Nanobody variants against a DUF4440 domain-containing protein

The target was a DUF4440 domain-containing protein from Micrococcales.

Target sequence: MAGDVAELDSILADEFTLTHMTGYVQSKAEWLDAIDTGQMQYHRMETMEATINTEGTTPGLTARTLTDATIWGSRATWRLTLRSWFEPHEDEWVITRTVASTW

Starting nanobody, numbered sequentially along the chain: QVQLVESGGGLVQPGGSLRLSCAASGFTSSIDLFNWYRQVPGQGLEWVTSIFITGETKYADSVKGRFTVSRDNPKSTVSLQMNSLKPEDTGVYYCMAINESFIPHFHWGQGTQVTVSS

The two are predicted to dock like this:
């Protein structure tokens, strides 16, 4: 199971935010700390569908996922649509924002 | 360092065939989904086909029955067999991978040119 905070740190912009299904906007530091302390434990993720949006200057990715995770004490397979936006950084893309909803 | 390298493009006459390949390296987790996209000159990026880690496949209507995607999970390689090629299939074909991770993250290859012309 991928749980490497260092890997996430490398693919996320410093100003990255994660908007949860509840509407709560979590900063990069808050999210990585929640993973590191075990408040959010990601057991398995499967991508069921993904669509790239290349309009404008900021590419986006919308992915429908099945995420087996324990989030604040509740373990479930979460059906999440993750909309992410990217910016170039050196020779790679980094994620600047992800918004979660259900599907 | 994550890399995707496409190969197999070239010039082919209408009705011909080509087989594209994409080799992935540097991934620390499984690749959930390989996609092929194409960039037609003067148009946006068009999704062509997807193949999931399970082997399930999906195709754009414009290529159904002519294109076949396959993957070799141990080798982290995806292939696209293109038959009955048409001039409108001309474009740069890109391999895109989405790895199994906390947040789906895309990785693109540099592309391989396919030209279908008399």
């Amino acid at each position: 199971m991928a749980g490497d905070v260092a890997e996430l740190d490398s693919i996320l912009a410093d100003e990255f935010t994660l908007t949860h299904m509840t509407g709560y906007v979590q900063s990069k530091a808050e999210w990585l700390d929640a993973i590191d302390t075990g408040q959010m434990q990601y057991h398995r993720m499967e991508t069921m569908e993904a669509t790239i949006n290349t309009e404008g200057t900021t590419p986006g990715l919308t992915a429908r996922t099945l995420t087996d995770a324990t989030i604040w004490g509740s373990r479930a397979t979460w059906r999440l649509t993750l909309r992410s936006w990217f910016e170039p950084h050196e020779d790679e893309w980094v994620i600047t924002r992800t918004v979660a909803s259900t599907w | 360092q994550v890399q995707l390298v496409e190969s197999g493009g070239g010039l082919v006459q209408p009705g011909g065939s080509l087989r594209l390949s994409c080799a992935a390296s540097g991934f620390t987790s499984s690749i959930d989904l390989f996609n092929w996209y194409r960039q037609v000159p003067g148009q946006g990026l068009e999704w062509v086909t997807s193949i999931f880690i399970t082997g399930e496949t999906k195709y754009a209507d414009s290529v159904k029955g002519r294109f076949t995607v396959s993957r070799d999970n141990p080798k982290s390689t995806v292939s696209l067999q293109m038959n009955s090629l048409k001039p409108e299939d001309t474009g740069v074909y890109y391999c895109m991978a989405i790895n199994e991770s906390f947040i789906p993250h895309f990785h693109w290859g540099q592309g391989t040119q396919v030209t279908v012309s008399s």

All structures and statements about binding below come from computation, and none was tested experimentally.

The mutation E100L, in the nanobody's CDR3, gave a poorer predicted binder than the starting design. Neither sequence could be placed on the target with confidence, so no contact explained the difference.

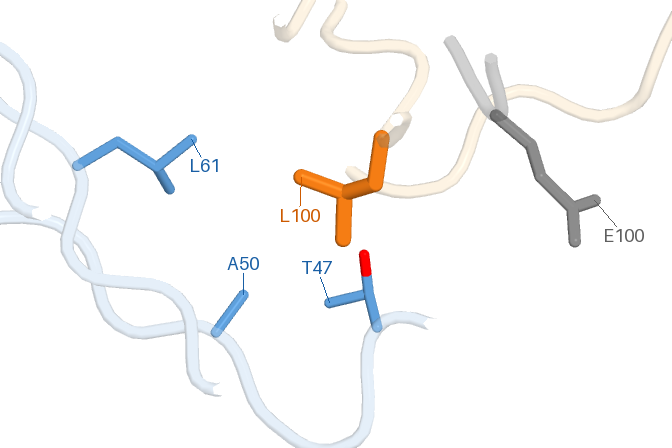
E100L near target Thr47, Ala50 and Leu61, with the old binder laid onto the new pose (old side chain gray, new one orange, target residues blue). In every panel, a dashed line is a polar contact in that particular model; only those that persist from model to model count as bonds in the text.

With F106R, also in CDR3, computed binding went down. An aromatic ring became a positively charged side chain, but the placement remained too uncertain to interpret. The starting sequence stayed the working design.

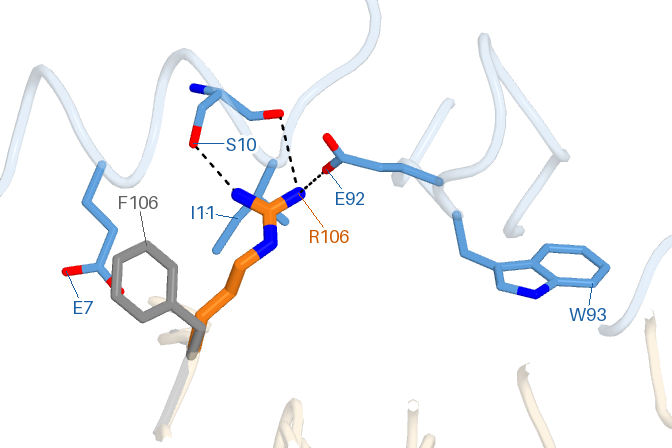
F106R near target Glu7, Ser10, Ile11, Glu92 and Trp93, with the old binder laid onto the new pose.

The F52L+F102E variant was a poorer predicted binder. It removed rings from CDR2 and CDR3 and still had no reliable binding mode, so neither mutation could be singled out. Both were dropped.

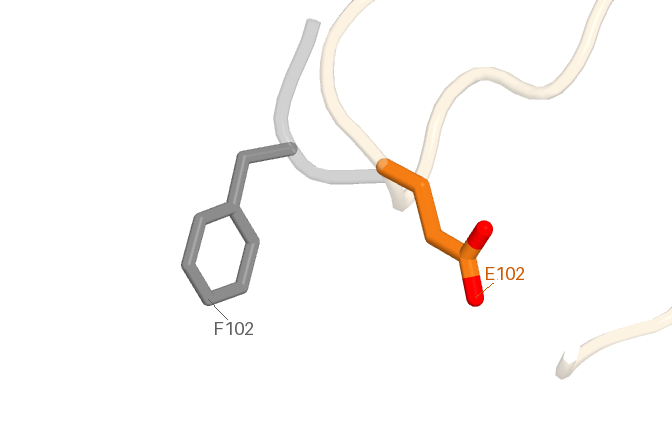
F102E, with the old binder laid onto the new pose and no target residue close enough to draw.

D32Y+F52M left computed binding about the same. The nanobody's Tyr32, in CDR1, now lay against target Thr47, Glu49 and Ala50 and hydrogen-bonded to the Met48 backbone, while Met52 found no lasting partner. These strand contacts brought no clear advantage, and the pair was not kept.

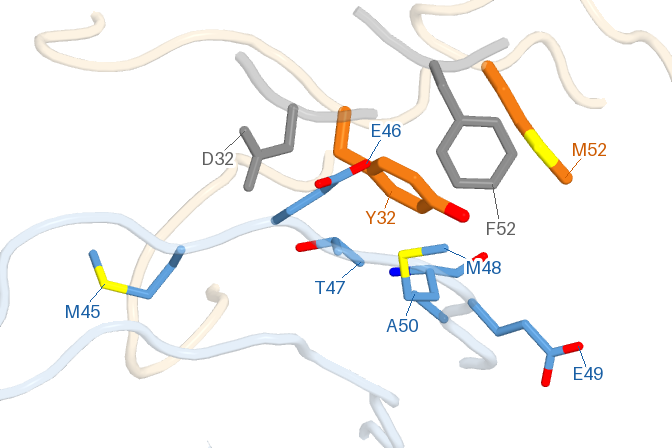
D32Y+F52M beside target residues Met45 to Ala50.

Computed binding went up with E100Q+H105Y. Where the starting design had no dependable placement, Gln100 hydrogen-bonded to the backbone of target Met45. Tyr105 settled among target Ile11, Phe86, Trp93 and Ile95 and hydrogen-bonded to the Trp93 backbone. Tyrosine plausibly suited this site by offering both a ring for hydrophobic packing and a polar group, although the individual mutations were not tested. This variant became the working design.

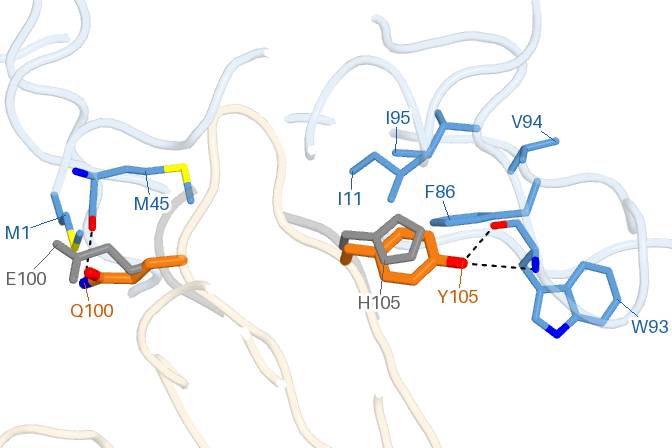
E100Q+H105Y with target Ile11, Met45, Phe86, Trp93 and Ile95.

N99D+Y105R made a far poorer predicted binder and was discarded. Asn99 had only grazed target Glu7, whereas Tyr105 had filled the hydrophobic site around Trp93; after the mutations, the nanobody could no longer be positioned reliably. A charged arginine probably fitted that site badly, though Asp99 may also have been repelled by Glu7.

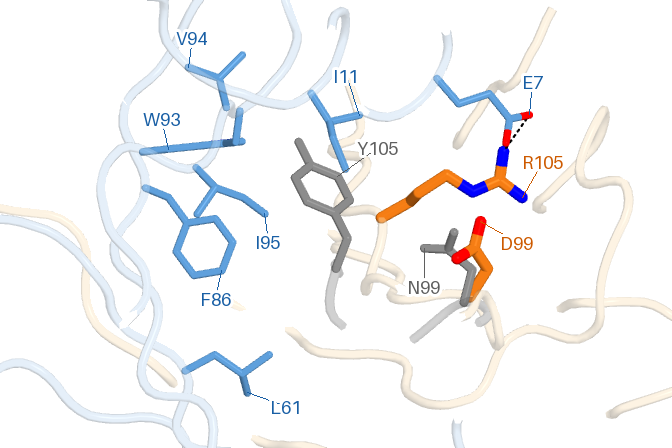
N99D+Y105R with target Glu7, Ile11, Phe86, Trp93 and Ile95.

E56N, in CDR2, made no appreciable difference to computed binding. Neither glutamate nor asparagine held a consistent contact with the target in this background, and Glu56 was retained.

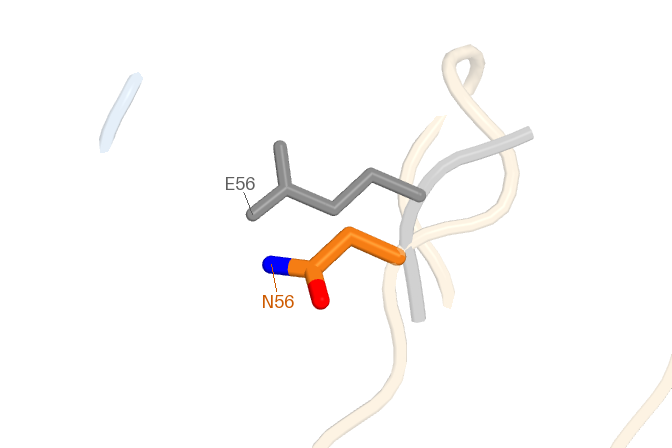
E56N, with no target residue close enough to draw.

F102P produced a better predicted binder. Phe102 had spread across target Gly3, Asp4, Val5, Leu8, Trp31, Ile35 and Tyr42. Pro102 kept Leu8, Trp31 and Tyr42 and added Met45, while the neighboring Ile103 lost touch with target Ile95. Since the contact was less extensive, the benefit may have come from proline stiffening CDR3 while still presenting a compact nonpolar surface. Pro102 was carried forward.

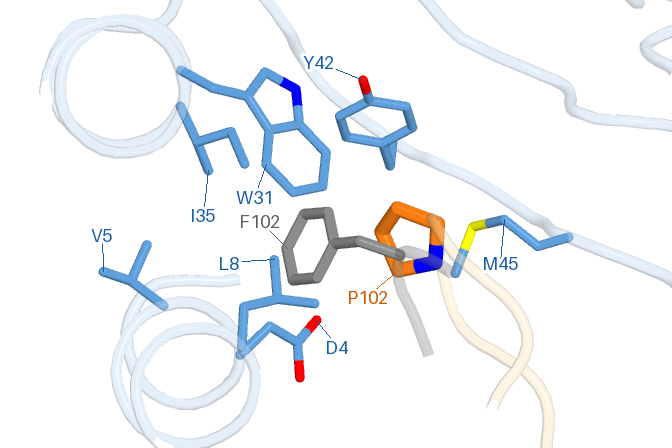
F102P with target Asp4, Val5, Leu8, Trp31, Ile35, Tyr42 and Met45.

With F52S+S101L, computed binding went up. Ser101 had only brushed target Leu8 and Met45, but Leu101 packed against Glu7 and Leu8 on a target helix. Phe52 had rested on target Met48 and Glu49, whereas Ser52 made only slight contact with Thr47.

Elsewhere, the nanobody's Leu33 gained target Thr47 and Glu49, and Ile98 gained Ala50, while Met96 and Pro104 lost Ile52 and Thr65, respectively. Added hydrophobic packing at 101 and less bulk at 52 could each have helped. Both mutations entered the working design.

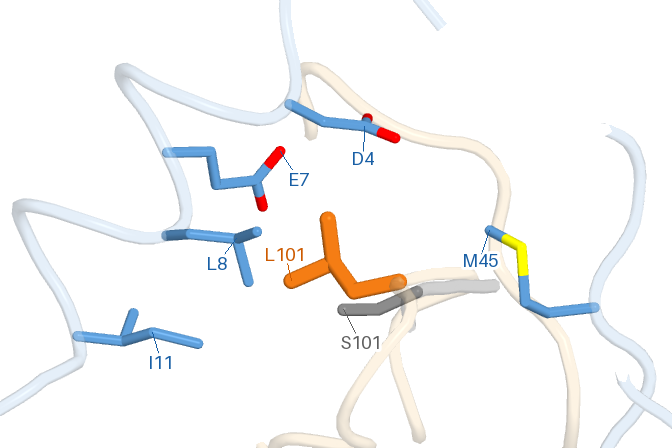
S101L with target Asp4, Glu7, Leu8, Ile11 and Met45.

The I103L variant showed essentially unchanged computed binding. Leu103 kept isoleucine's contacts with target Phe16, Trp31 and Thr98 and added Ile95. Nearby, the nanobody's Gln100 exchanged its Met45 backbone hydrogen bond for one to Thr47, Leu101 shifted from Leu8 to Ile11, and Asn99 lost its bond to Glu7. Gains and losses apparently balanced, and Ile103 stayed.

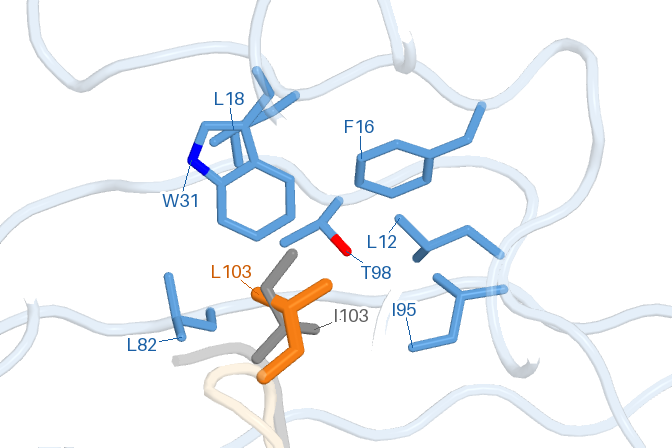
I103L with target Phe16, Trp31, Leu82, Ile95 and Thr98.

I53Y, in CDR2, left computed binding roughly level. Ile53 had packed against target Glu46, which Tyr53 scarcely reached, but the backbone of the nanobody's Thr54 gained a hydrogen bond to that glutamate. One interaction may have offset the other. The mutation was not adopted.

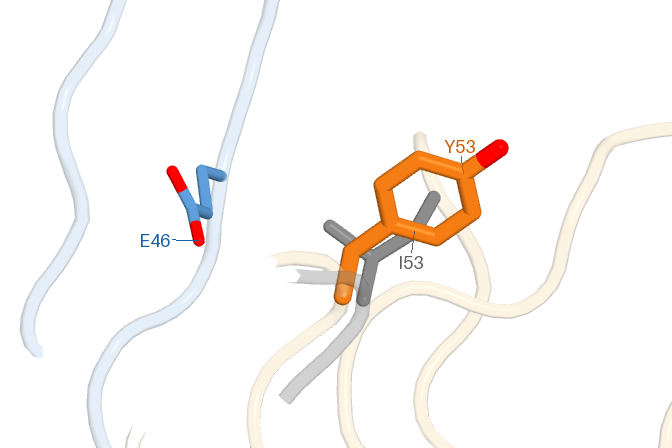
I53Y beside target Glu46.

T54G+K58N was neither a better nor a poorer predicted binder. Thr54 had hydrogen-bonded to target Glu46 and Lys58 had formed a salt bridge with Glu49; their replacements made only glancing contacts. Those polar interactions thus seemed dispensable here, perhaps because water competes for exposed charges. The working design stayed as it was.

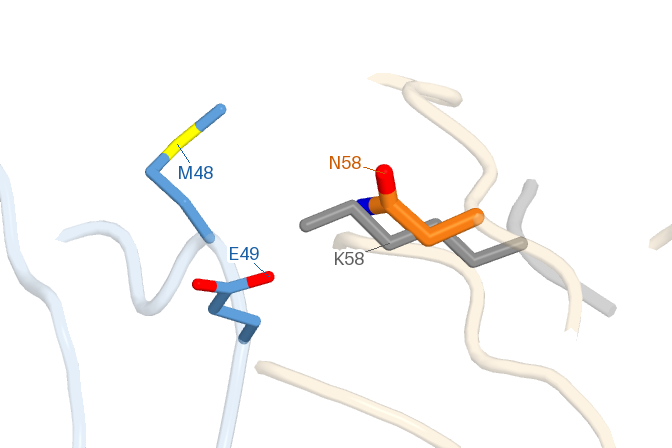
K58N beside target Met48 and Glu49.

Computed binding went down sharply with I53Y+K58L, which was set aside. The nanobody adopted a different pose: position 53 left target Glu46 and barely reached Ala50, while position 58 traded its Glu49 salt bridge for packing on Ile52. Both I53Y alone and loss of the salt bridge had been tolerated earlier. The leucine, alone or with Tyr53, may therefore have favored a less suitable orientation.

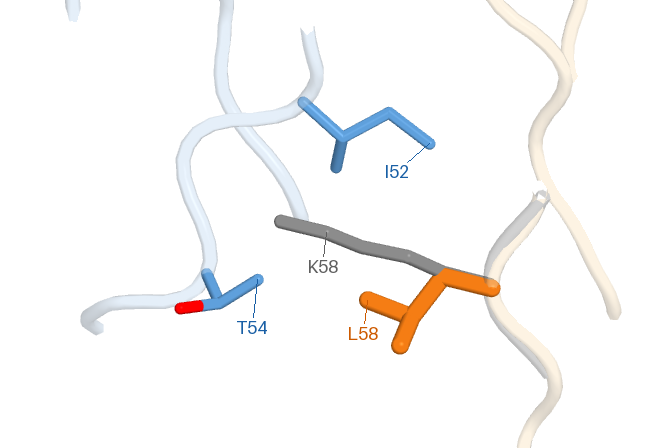
K58L near target Ile52 and Thr54, with the old binder laid onto the new pose.

D32E+P102E yielded a much poorer predicted binder. Asp32 had packed against target Glu46 and Thr47 and hydrogen-bonded to Thr47, including its backbone; the longer Glu32 kept only the Thr47 packing. Glu102 remained against target Leu8, Trp31 and Tyr42 but lost Met45. The hydrogen bonds of Asn99 and Gln100 also disappeared, as did Leu101's contact with Leu8. Excess length at 32 and charge in a hydrophobic site at 102 were both plausible causes, and neither mutation was kept.

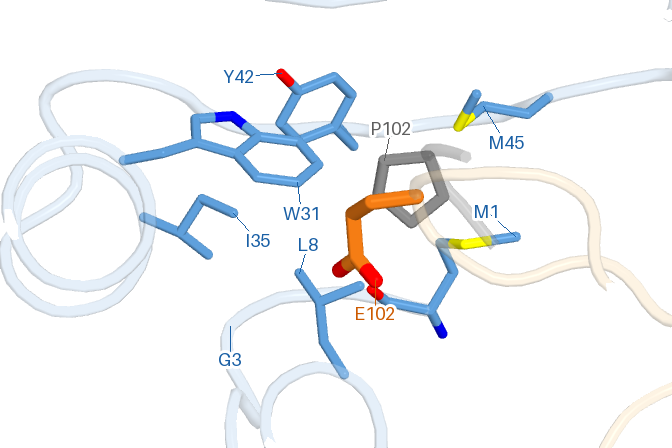
P102E with target Leu8, Trp31, Ile35, Tyr42 and Met45.

On introducing P104Y, computed binding went down. Pro104 had sat against target Ala63 and Leu82. Tyr104 kept these, extended to Met45, Thr47, Leu61 and Thr65, and hydrogen-bonded to both threonines. However, in CDR1, Asp32 lost its Glu46 packing and its bond to the Thr47 backbone, and Leu33 lost Thr47. The large ring probably crowded CDR1 away from that strand, and proline's rigidity may also have mattered. Pro104 was retained.

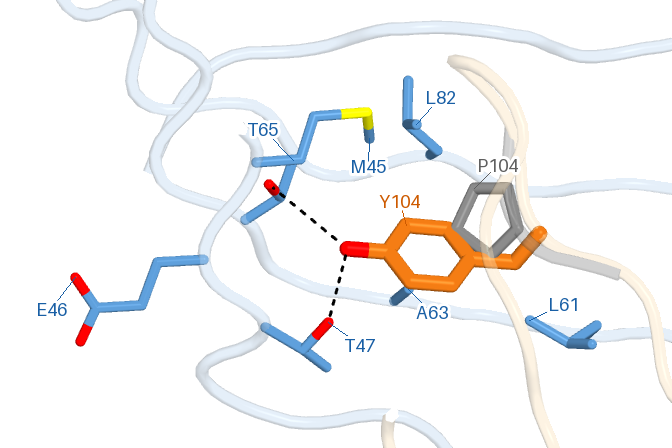
P104Y with target Met45, Thr47, Leu61, Ala63, Thr65 and Leu82.

The L33N variant was a poorer predicted binder and was dropped. Leu33 had covered target Thr47, Glu49 and Ala50, whereas Asn33 hardly met Thr47. The nanobody's Tyr37 lost target Ile52, although Met96 gained it, and Ile98 lost Ala50 and Leu61. Leucine's nonpolar bulk therefore appeared to support neighboring contacts with the strands as well as its own.

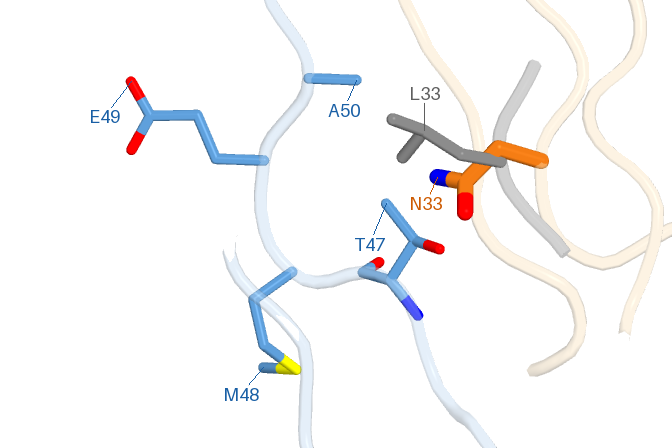
L33N with target Thr47, Met48, Glu49 and Ala50.

When E56N was tested on the current working design, computed binding went up. Glu56 had only skimmed target Met48, while Asn56 packed against it and hydrogen-bonded to Glu46. A neutral amide can donate a hydrogen bond to a carboxylate that glutamate would repel. The same mutation had been neutral when position 56 lay away from the target, so the intervening mutations, perhaps F52S in the same loop, had presumably brought it within reach. Asn56 was kept.

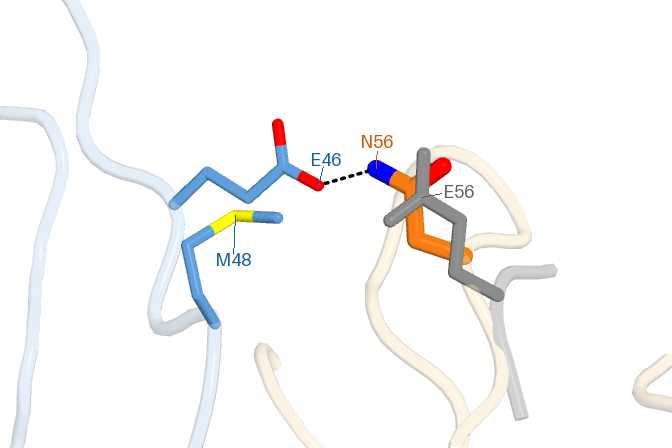
E56N with target Glu46 and Met48.

This variant was the best overall, combining F52S+E56N+E100Q+S101L+F102P+H105Y. It was a far better predicted binder than the starting design and had a confidently modelled interface.

Final nanobody: QVQLVESGGGLVQPGGSLRLSCAASGFTSSIDLFNWYRQVPGQGLEWVTSISITGNTKYADSVKGRFTVSRDNPKSTVSLQMNSLKPEDTGVYYCMAINQLPIPYFHWGQGTQVTVSS

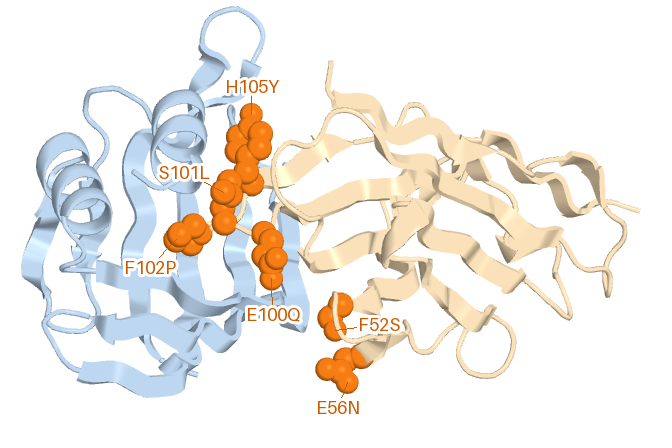
The whole final complex, with the target pale blue, the binder pale orange and side chains that differ from the start as orange spheres.

For this target, the predictions favored a largely hydrophobic CDR3 spanning helices and strands. Nanobody position 101 carried leucine against target Glu7 and Leu8, and 102 a compact proline against Leu8, Trp31, Tyr42 and Met45. Either isoleucine or leucine served at 103, by Phe16 and Trp31, and proline suited 104, by Ala63 and Leu82. The aromatic Tyr105 and Phe106 met target Phe86 and Trp93, with tyrosine adding a backbone hydrogen bond.

Along the target strand from Met45 to Ala50, the predictions favored short or neutral polar groups beside nonpolar packing. Gln100 bonded to the Met45 backbone, Asp32 to Thr47, and Ser52, Thr54 and Asn56 to Glu46, while Leu33 and Ile98 packed on Ala50. The models argued against bulk at 104, a small polar residue at 33 and arginine at 106. Less certainly, because other mutations accompanied them, they disfavored charge at 102 or 105, acid at 99, a longer acid at 32 and leucine at 58. Extra contacts at one position were best avoided when they cost the neighboring loop its hold on the target.